# Designing a nanobody against a YraN family protein

Our target is a YraN family protein from Rhodanobacteraceae: MRAAGALFEQRACAELQRAGLKLLDRNYTTRYGEIDLVMLDRDTVAFVEVRHRLTNSHGHAATTVTASKQRKLVQTAELWLATHPYYGNHPCRFDVVSYDGPVDRAEMAWWKQAFDAM

Our starting nanobody, numbered sequentially along its chain, is: QVQLVESGGGLAKPGGSLRLSCVATGTIINVFSSGWYRQAPGKDRELVAEIYVLNTTKYADSVKGRFTISRDDAKNAVYLQMSDLKSEDTAVYYCNIQTVLRIGSGFDFTDYWGQGTRVTVSS

Folding the sequences together gives this model.
């Protein structure tokens, strides 16, 4: 049995692949944090955070990644890039894929470059 | 063998500026961070500035706003622009490059150090 988070990560991966992106890595876990998906969009490496909200949250928080989470994602991405030097000179970005609603009918949104590394 | 060659140190007056350079010879791959540390007489070596793969930076509180780290990947170089120098900045400055390799489920970090370049700030 798959956890609901893993289900949405699989859905996001499939949707991104239909959009033409290639999967480079998934569930990349370090002591700094975890990246749900690493995708290649043409020449750009996209680090993807997948989020699910069962009900509407205050103020569009479904697409907002906290500063603390952003920092962890950036640190984890820096480690991924350092250990995958082929992609070291590729542009990169941070995306969020959000799903809002019940598992069986959640609405997907894909936010390209949802935040910057700084 | 990889060697880090620092330059740009010397004597400065308070309020002055210096630019430190560090050039890596040989091939370095898997670079995670590059940075500058310093050690004043009788004190421990301390981080001054660090720049990571995505150009995020970290500065010691004592230099924030006065020093700027940058890098030039084409030249295998990292730089420290020091402005508004103070006597407290007197130290030997060391270039550091940290590389990383994945080992099983973990990571192995390796530090490379330069020999140091002396900065003296005095009236």
């Amino acid at each position: 049995m798959r956890a609901a988070g893993a289900l949405f990560e699989q859905r996001a991966c499939a949707e991104l692949q239909r959009a033409g992106l290639k999967l480079l890595d998934r569930n990349y876990t370090t002591r700094y944090g975890e990246i749900d998906l690493v995708m290649l969009d043409r020449d750009t490496v996209a680090f993807v955070e997948v989020r699910h909200r069962l009900t509407n949250s205050h103020g569009h928080a479904a697409t907002t990644v906290t500063a603390s989470k952003q920092r962890k994602l950036v640190q984890t991405a820096e480690l991924w890039l350092a250990t995958h030097p082929y992609y070291g000179n590729h542009p990169c970005r941070f995306d969020v894929v959000s799903y809002d609603g019940p598992v069986d009918r959640a609405e997907m949104a894909w936010w390209k470059q949802a935040f910057d590394a700084m | 063998q990889v060697q880090l060659v620092e330059s740009g140190g010397g004597l400065a007056k308070p309020g002055g500026s210096l630019r430190l350079s560090c050039v890596a010879t040989g091939t370095i791959i898997n670079v995670f961070s590059s940075g500058w540390y310093r050690q004043a007489p009788g004190k421990d070596r301390e981080l001054v500035a660090e720049i990571y793969v995505l150009n995020t930076t970290k500065y010691a509180d004592s230099v924030k706003g006065r020093f700027t780290i940058s890098r030039d990947d084409a030249k295998n170089a990292v730089y420290l622009q020091m402005s508004d120098l103070k006597s407290e900045d007197t130290a030997v400055y060391y270039c550091n490059i940290q590389t990383v390799l994945r080992i099983g489920s973990g990571f192995d970090f390796t530090d490379y150090w330069g020999q140091g370049t002396r900065v003296t700030v005095s009236s």

Every structure and binding effect we discuss is computed rather than measured.

## The binding loops and the target's helical face

We begin in the nanobody's CDR1 loop with valine 31 to isoleucine, which is predicted to make no real difference. Either side chain only grazes the target's Ala82, so the extra carbon seems to find nothing to do. The starting design remains our baseline, the best design so far.

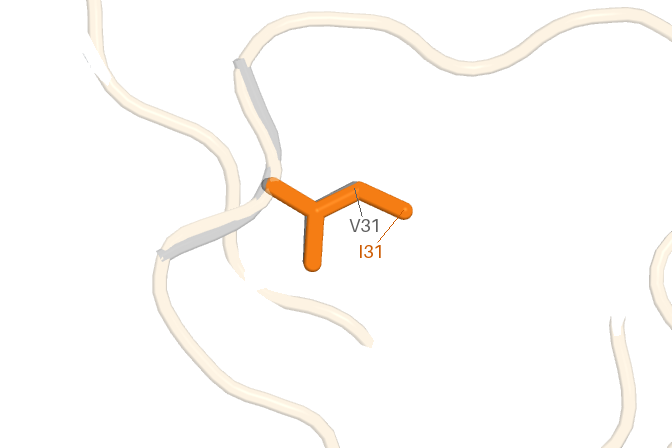
Valine 31 to isoleucine, with the old side chain gray and the new one orange; target residues, blue in close-ups, are too distant to appear here. Here and below, any dashes link polar atoms that lie close in one sampled model; the text goes by what most predictions agree on, which may be fewer bonds.

Now take asparagine 30 to phenylalanine, tyrosine 52 to lysine and phenylalanine 107 to methionine. Together they are expected to hurt badly. In the baseline, Asn30 skims the target, Tyr52 in CDR2 rests against the target's Glu78, and Phe107 in CDR3 covers its Thr30, Leu79 and Thr83. Losing two aromatic surfaces may be costly, but the variant has no reliable pose to check.

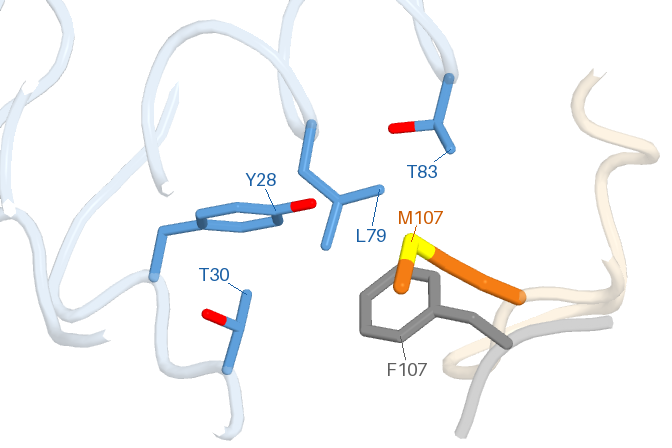
Phenylalanine 107 to methionine, overlaid on the baseline pose beside target Tyr28, Thr30, Leu79 and Thr83.

Within CDR2, we pair valine 53 to arginine with threonine 56 to asparagine, and predicted binding is severely impaired. The binder's Val53 lies against target Glu78 and Leu81, while its Thr56 hydrogen-bonds to that same glutamate. The variant cannot be placed with confidence. An arginine near a glutamate sounds attractive, but it may be too long here, or asparagine may miss the hydrogen bond.

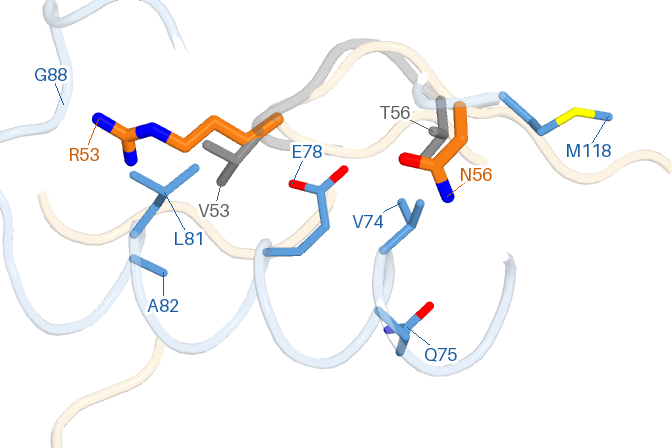
Valine 53 to arginine and threonine 56 to asparagine, near target Glu78, Leu81, Ala82 and Met118.

Over in CDR3, valine 100 to isoleucine comes with arginine 102 to glycine. This pair is expected to hurt greatly. The binder's Val100 sits on Leu79, Ala82 and Thr83 of the target helix, whereas its Arg102 only brushes the surface. No dependable pose emerges; perhaps isoleucine crowds the helix, or glycine makes the loop too flexible.

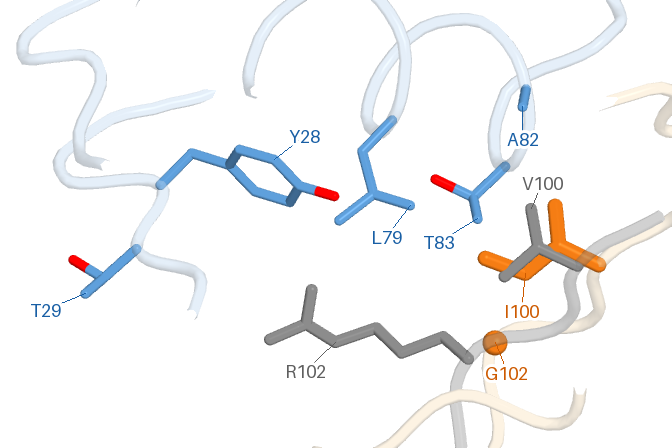
Valine 100 to isoleucine and arginine 102 to glycine, with target Tyr28, Leu79, Ala82 and Thr83.

What about asparagine 30 to serine, tyrosine 52 to phenylalanine and phenylalanine 107 to glutamine? They are predicted to impair binding sharply, leaving the pose uncertain. Polar glutamine could be a poor substitute for a ring lying on the target's Leu79, though we cannot separate it from its two companions.

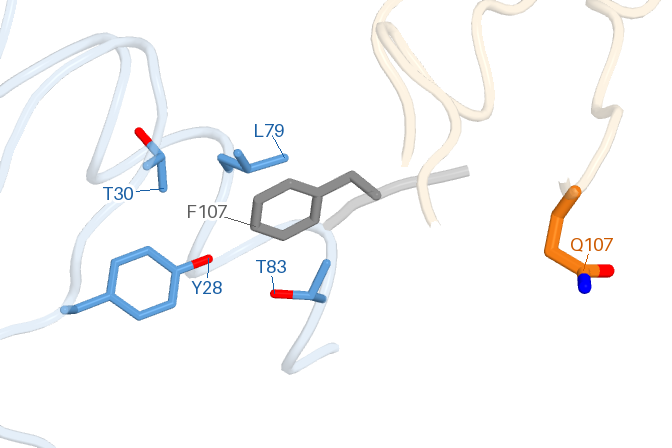
Phenylalanine 107 to glutamine, superimposed on the baseline pose with target Tyr28, Thr30, Leu79 and Thr83.

Next we combine tyrosine 52 to leucine, leucine 54 to glutamate and phenylalanine 109 to tyrosine. The expected harm is large. The binder's Tyr52 leans on target Glu78, and its Phe109 makes only glancing contact, but look at its Leu54. The backbone hydrogen-bonds to target Glu78, and the side chain nestles among the target's Glu78, Leu81, Cys92, Phe94 and Ala117. We get no trustworthy pose, plausibly because a negative charge suits neither a greasy pocket nor an acidic neighbour.

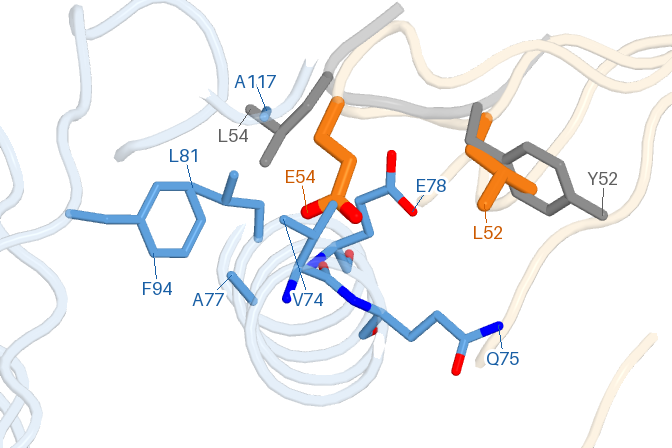
Leucine 54 to glutamate and tyrosine 52 to leucine, overlaid on the baseline pose near target Glu78, Leu81, Phe94 and Ala117.

## CDR3 beside the target's Thr83

Here is a single mutation, arginine 102 to glutamine, and it is predicted to improve binding. Where arginine hardly reaches the target's Tyr28 and Thr83, glutamine settles against Thr83. A shorter, neutral side chain may simply fit this edge more comfortably. This variant replaces the starting design as our baseline.

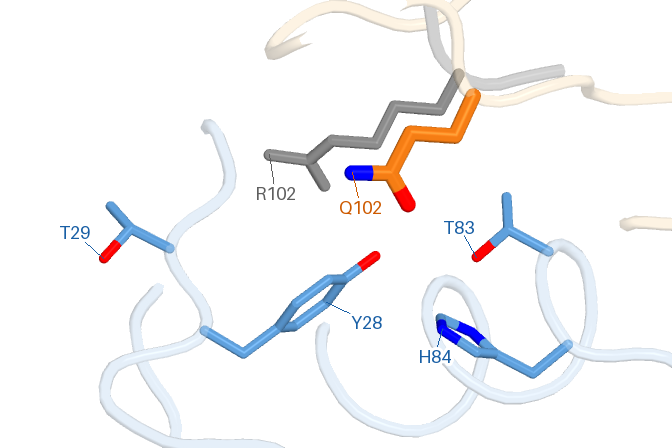
Arginine 102 to glutamine, with target Tyr28, Thr29, Thr83 and His84.

## CDR2 around the target's Glu78 and Leu81

Back in CDR2, we try leucine 54 to glutamate with asparagine 55 to threonine, which is expected to hurt severely. The binder's Asn55 only skirts target Glu78 and Met118, so suspicion falls more naturally on the charge replacing its Leu54. Without a credible pose, that remains an inference.

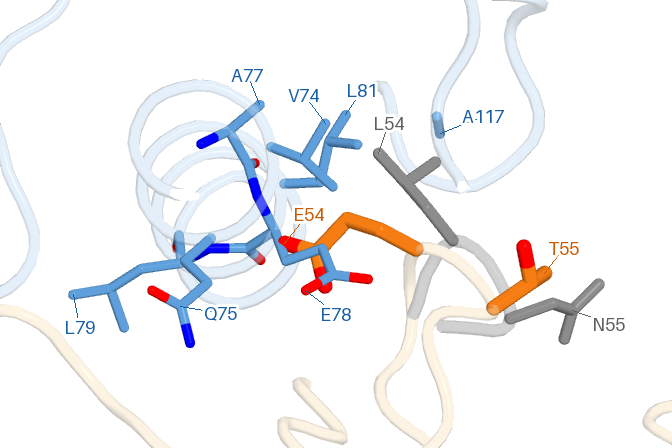
Leucine 54 to glutamate and asparagine 55 to threonine, laid over the baseline pose by target Glu78, Leu81 and Ala117.

Consider leucine 54 to tyrosine, threonine 56 to histidine and valine 100 to asparagine. Predicted binding suffers heavily. This variant alters the binder's pocket-filling leucine, a hydrogen-bond partner of target Glu78, and a hydrophobic contact with the target helix. Its placement is unresolved, and any of the three could be responsible.

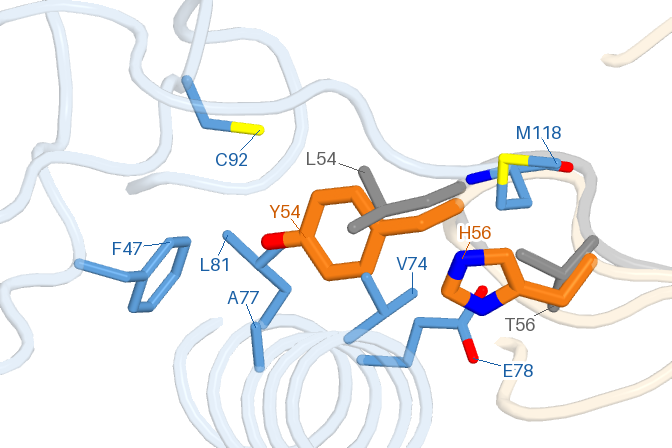
Leucine 54 to tyrosine and threonine 56 to histidine, overlaid on the baseline pose among target Glu78, Leu81, Cys92 and Met118.

And leucine 54 to tyrosine by itself? That alone is predicted to impair binding greatly. Leucine's fit against the target's Leu81, Cys92 and Phe94 gives way to a complex with no convincing arrangement. I would infer that the pocket cannot accommodate a longer, rigid ring with a polar tip.

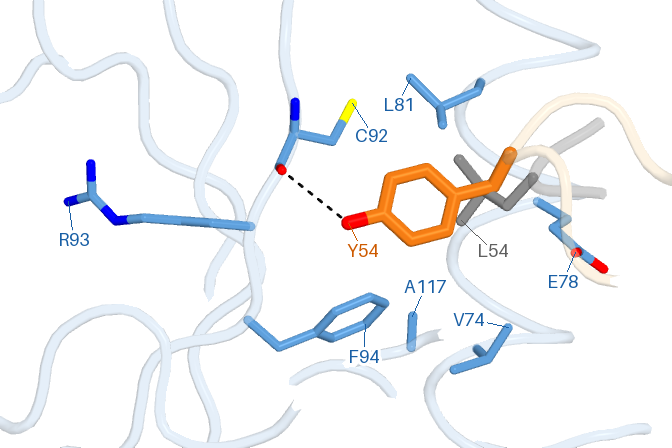
Leucine 54 to tyrosine, with target Glu78, Leu81, Cys92, Phe94 and Ala117.

One position earlier, valine 53 to leucine is expected to hurt, though less dramatically. Valine contacts the target's Glu78 and Leu81; leucine keeps Leu81 but trades Glu78 for Ala82. The compact, branched valine appears to match this stretch of helix better, and it stays in the baseline.

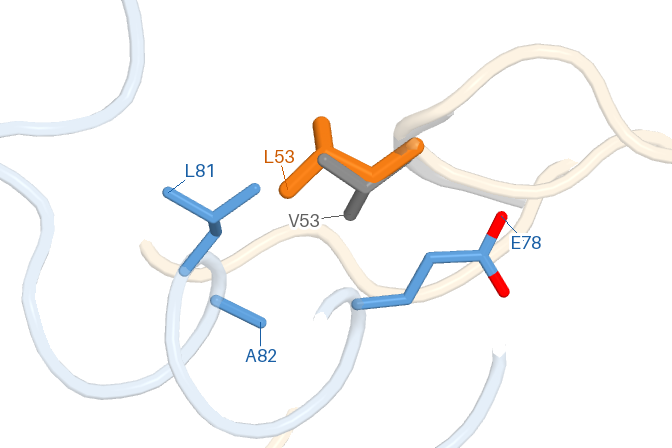
Valine 53 to leucine, beside target Glu78, Leu81 and Ala82.

## CDR1 and CDR3 around the target's Leu79

Now we make phenylalanine 32 to leucine and phenylalanine 107 to leucine together, and the pair is expected to help. The binder's Leu32 keeps the ring's contacts with target Glu78, Leu79 and Ala82, but gives up the target's Tyr32. The binder's Leu107 picks up that tyrosine, holds on to target Thr30 and Leu79, and leaves Thr83. Meanwhile, the binder's Gln102 gains a hydrogen bond to target Tyr28.

Branched, nonpolar leucines may let the loops settle more snugly, although neither mutation can claim the credit alone. Notice that methionine, also nonpolar, appeared at position 107 in a much poorer variant with different companions. Both leucines join the baseline.

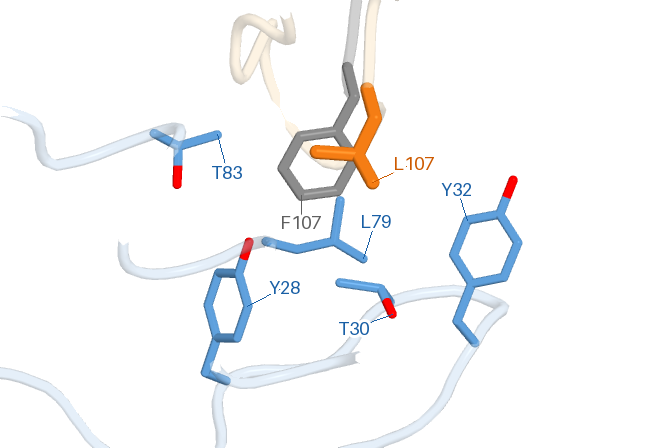
Phenylalanine 107 to leucine, with target Tyr28, Thr30, Tyr32, Leu79 and Thr83.

## CDR2 and the rim of the interface

We turn to leucine 54 to phenylalanine with threonine 56 to tyrosine. These are predicted to impair binding drastically. In the baseline, both positions hydrogen-bond to the target's Glu78, and the variant finds no clear seat on the target. Phenylalanine has no hydroxyl, so ring shape may itself be a problem at position 54, but replacing the small threonine could matter just as much.

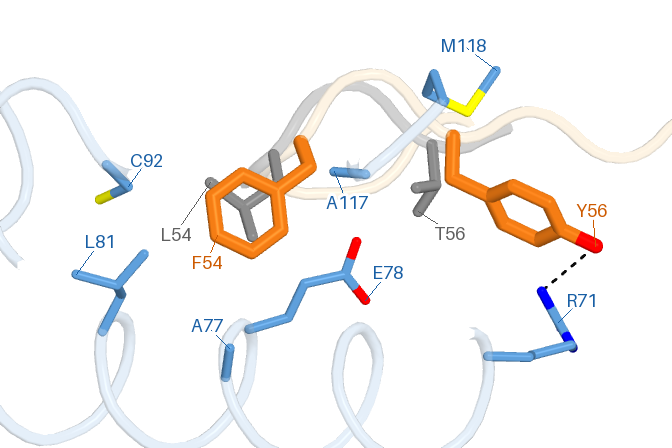
Leucine 54 to phenylalanine and threonine 56 to tyrosine, near target Glu78, Leu81, Cys92 and Met118.

Take tyrosine 52 to phenylalanine, asparagine 55 to alanine and, in CDR3, glutamine 98 to arginine. This combination is predicted to improve binding, and it becomes the baseline. The binder's Phe52 rests on target Glu78 as tyrosine did, its Ala55 still only brushes target Glu78 and Met118, and position 98 has no lasting contact either way. So the contacts do not explain the gain. We did meet Phe52 in a much poorer variant, which suggests that its companions there were the trouble.

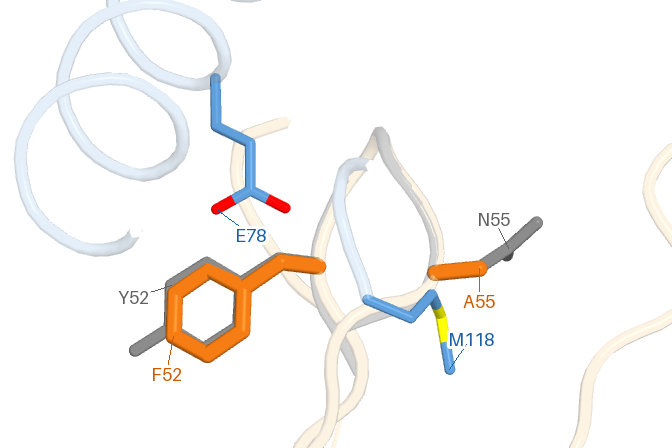
Asparagine 55 to alanine and tyrosine 52 to phenylalanine, with target Glu78 and Met118.

Across CDR1 and CDR3, we try isoleucine 29 to threonine, serine 34 to lysine and leucine 101 to threonine. Predicted binding is essentially unchanged. Binder positions 29 and 34 make no persistent contact before or after, and position 101 stays at the fringe of target Thr83. The binder's Val53 regains contact with target Leu81, without evident benefit, and we keep the baseline.

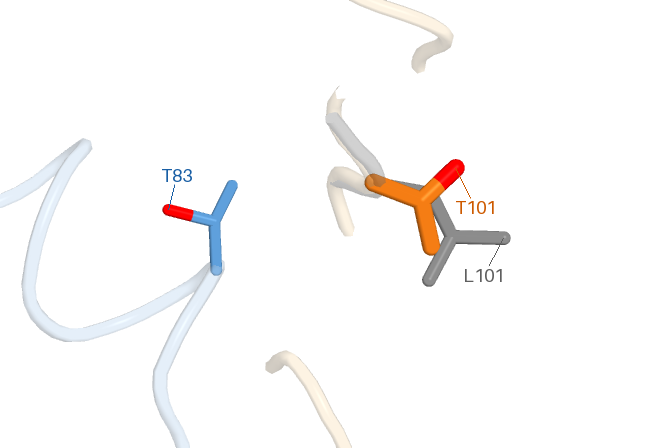
Leucine 101 to threonine, beside target Thr83.

Pairing leucine 101 to threonine with isoleucine 103 to valine is expected neither to help nor to hurt. Binder position 101 again just grazes target Thr83, and neither side chain at 103 engages the target steadily. Elsewhere, the binder's Val53 and Thr56 gain contacts with target Leu81 and Ala117, respectively, while its Phe109 loses the target's Tyr32. These shifts may cancel out, and the baseline stands.

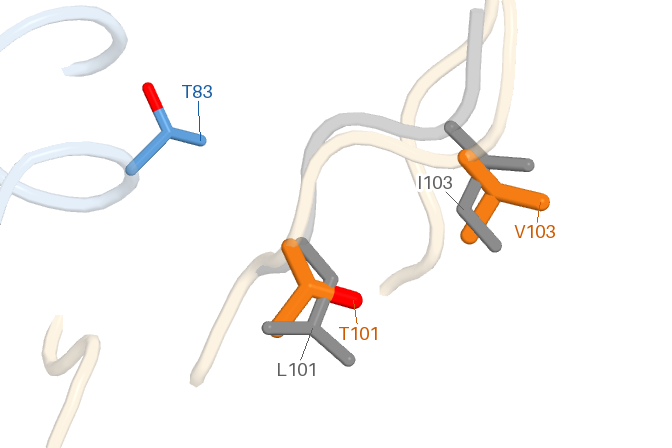
Leucine 101 to threonine and isoleucine 103 to valine, with target Thr83.

## The interface as a whole

Our best design overall is: QVQLVESGGGLAKPGGSLRLSCVATGTIINVLSSGWYRQAPGKDRELVAEIFVLATTKYADSVKGRFTISRDDAKNAVYLQMSDLKSEDTAVYYCNIRTVLQIGSGLDFTDYWGQGTRVTVSS

It carries phenylalanine 32 to leucine, tyrosine 52 to phenylalanine, asparagine 55 to alanine, glutamine 98 to arginine, arginine 102 to glutamine and phenylalanine 107 to leucine. It is predicted to bind far better than the starting nanobody, and its interface is modelled with confidence.

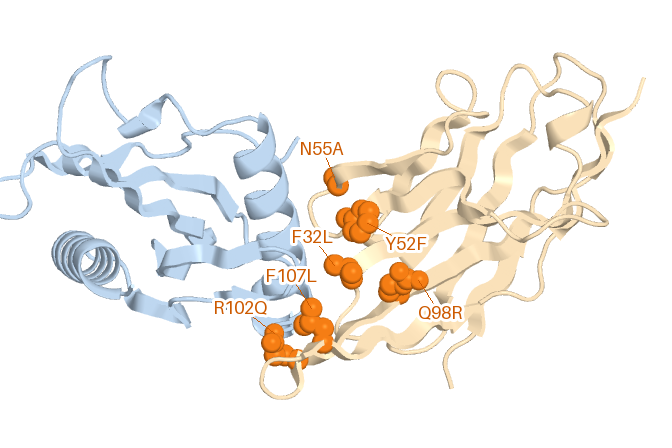
The whole complex, with the target pale blue, the binder pale orange and side chains that differ from the start as orange spheres.

So what does this target want? In CDR2, the predictions favor Leu54 in the pocket by the target's Leu81, Cys92 and Phe94. Around it they favor a compact Val53, a ring at 52 and a small hydrogen-bonding Thr56, all meeting the target's Glu78.

Along the helix, they favor nonpolar side chains around the target's Leu79, supplied by the binder's Leu32, Val100, Leu107 and Phe109. At the edges, the favored design uses neutral amides: its Gln102 hydrogen-bonds to target Tyr28, and its Asn30 to the backbone of target Ala82.

The predictions argue most directly against tyrosine at binder position 54 and leucine at 53. With less certainty, because these mutations came in groups, they also disfavor glutamate or phenylalanine at 54, arginine at 53, larger residues at 56, and polar side chains at 100 or 107.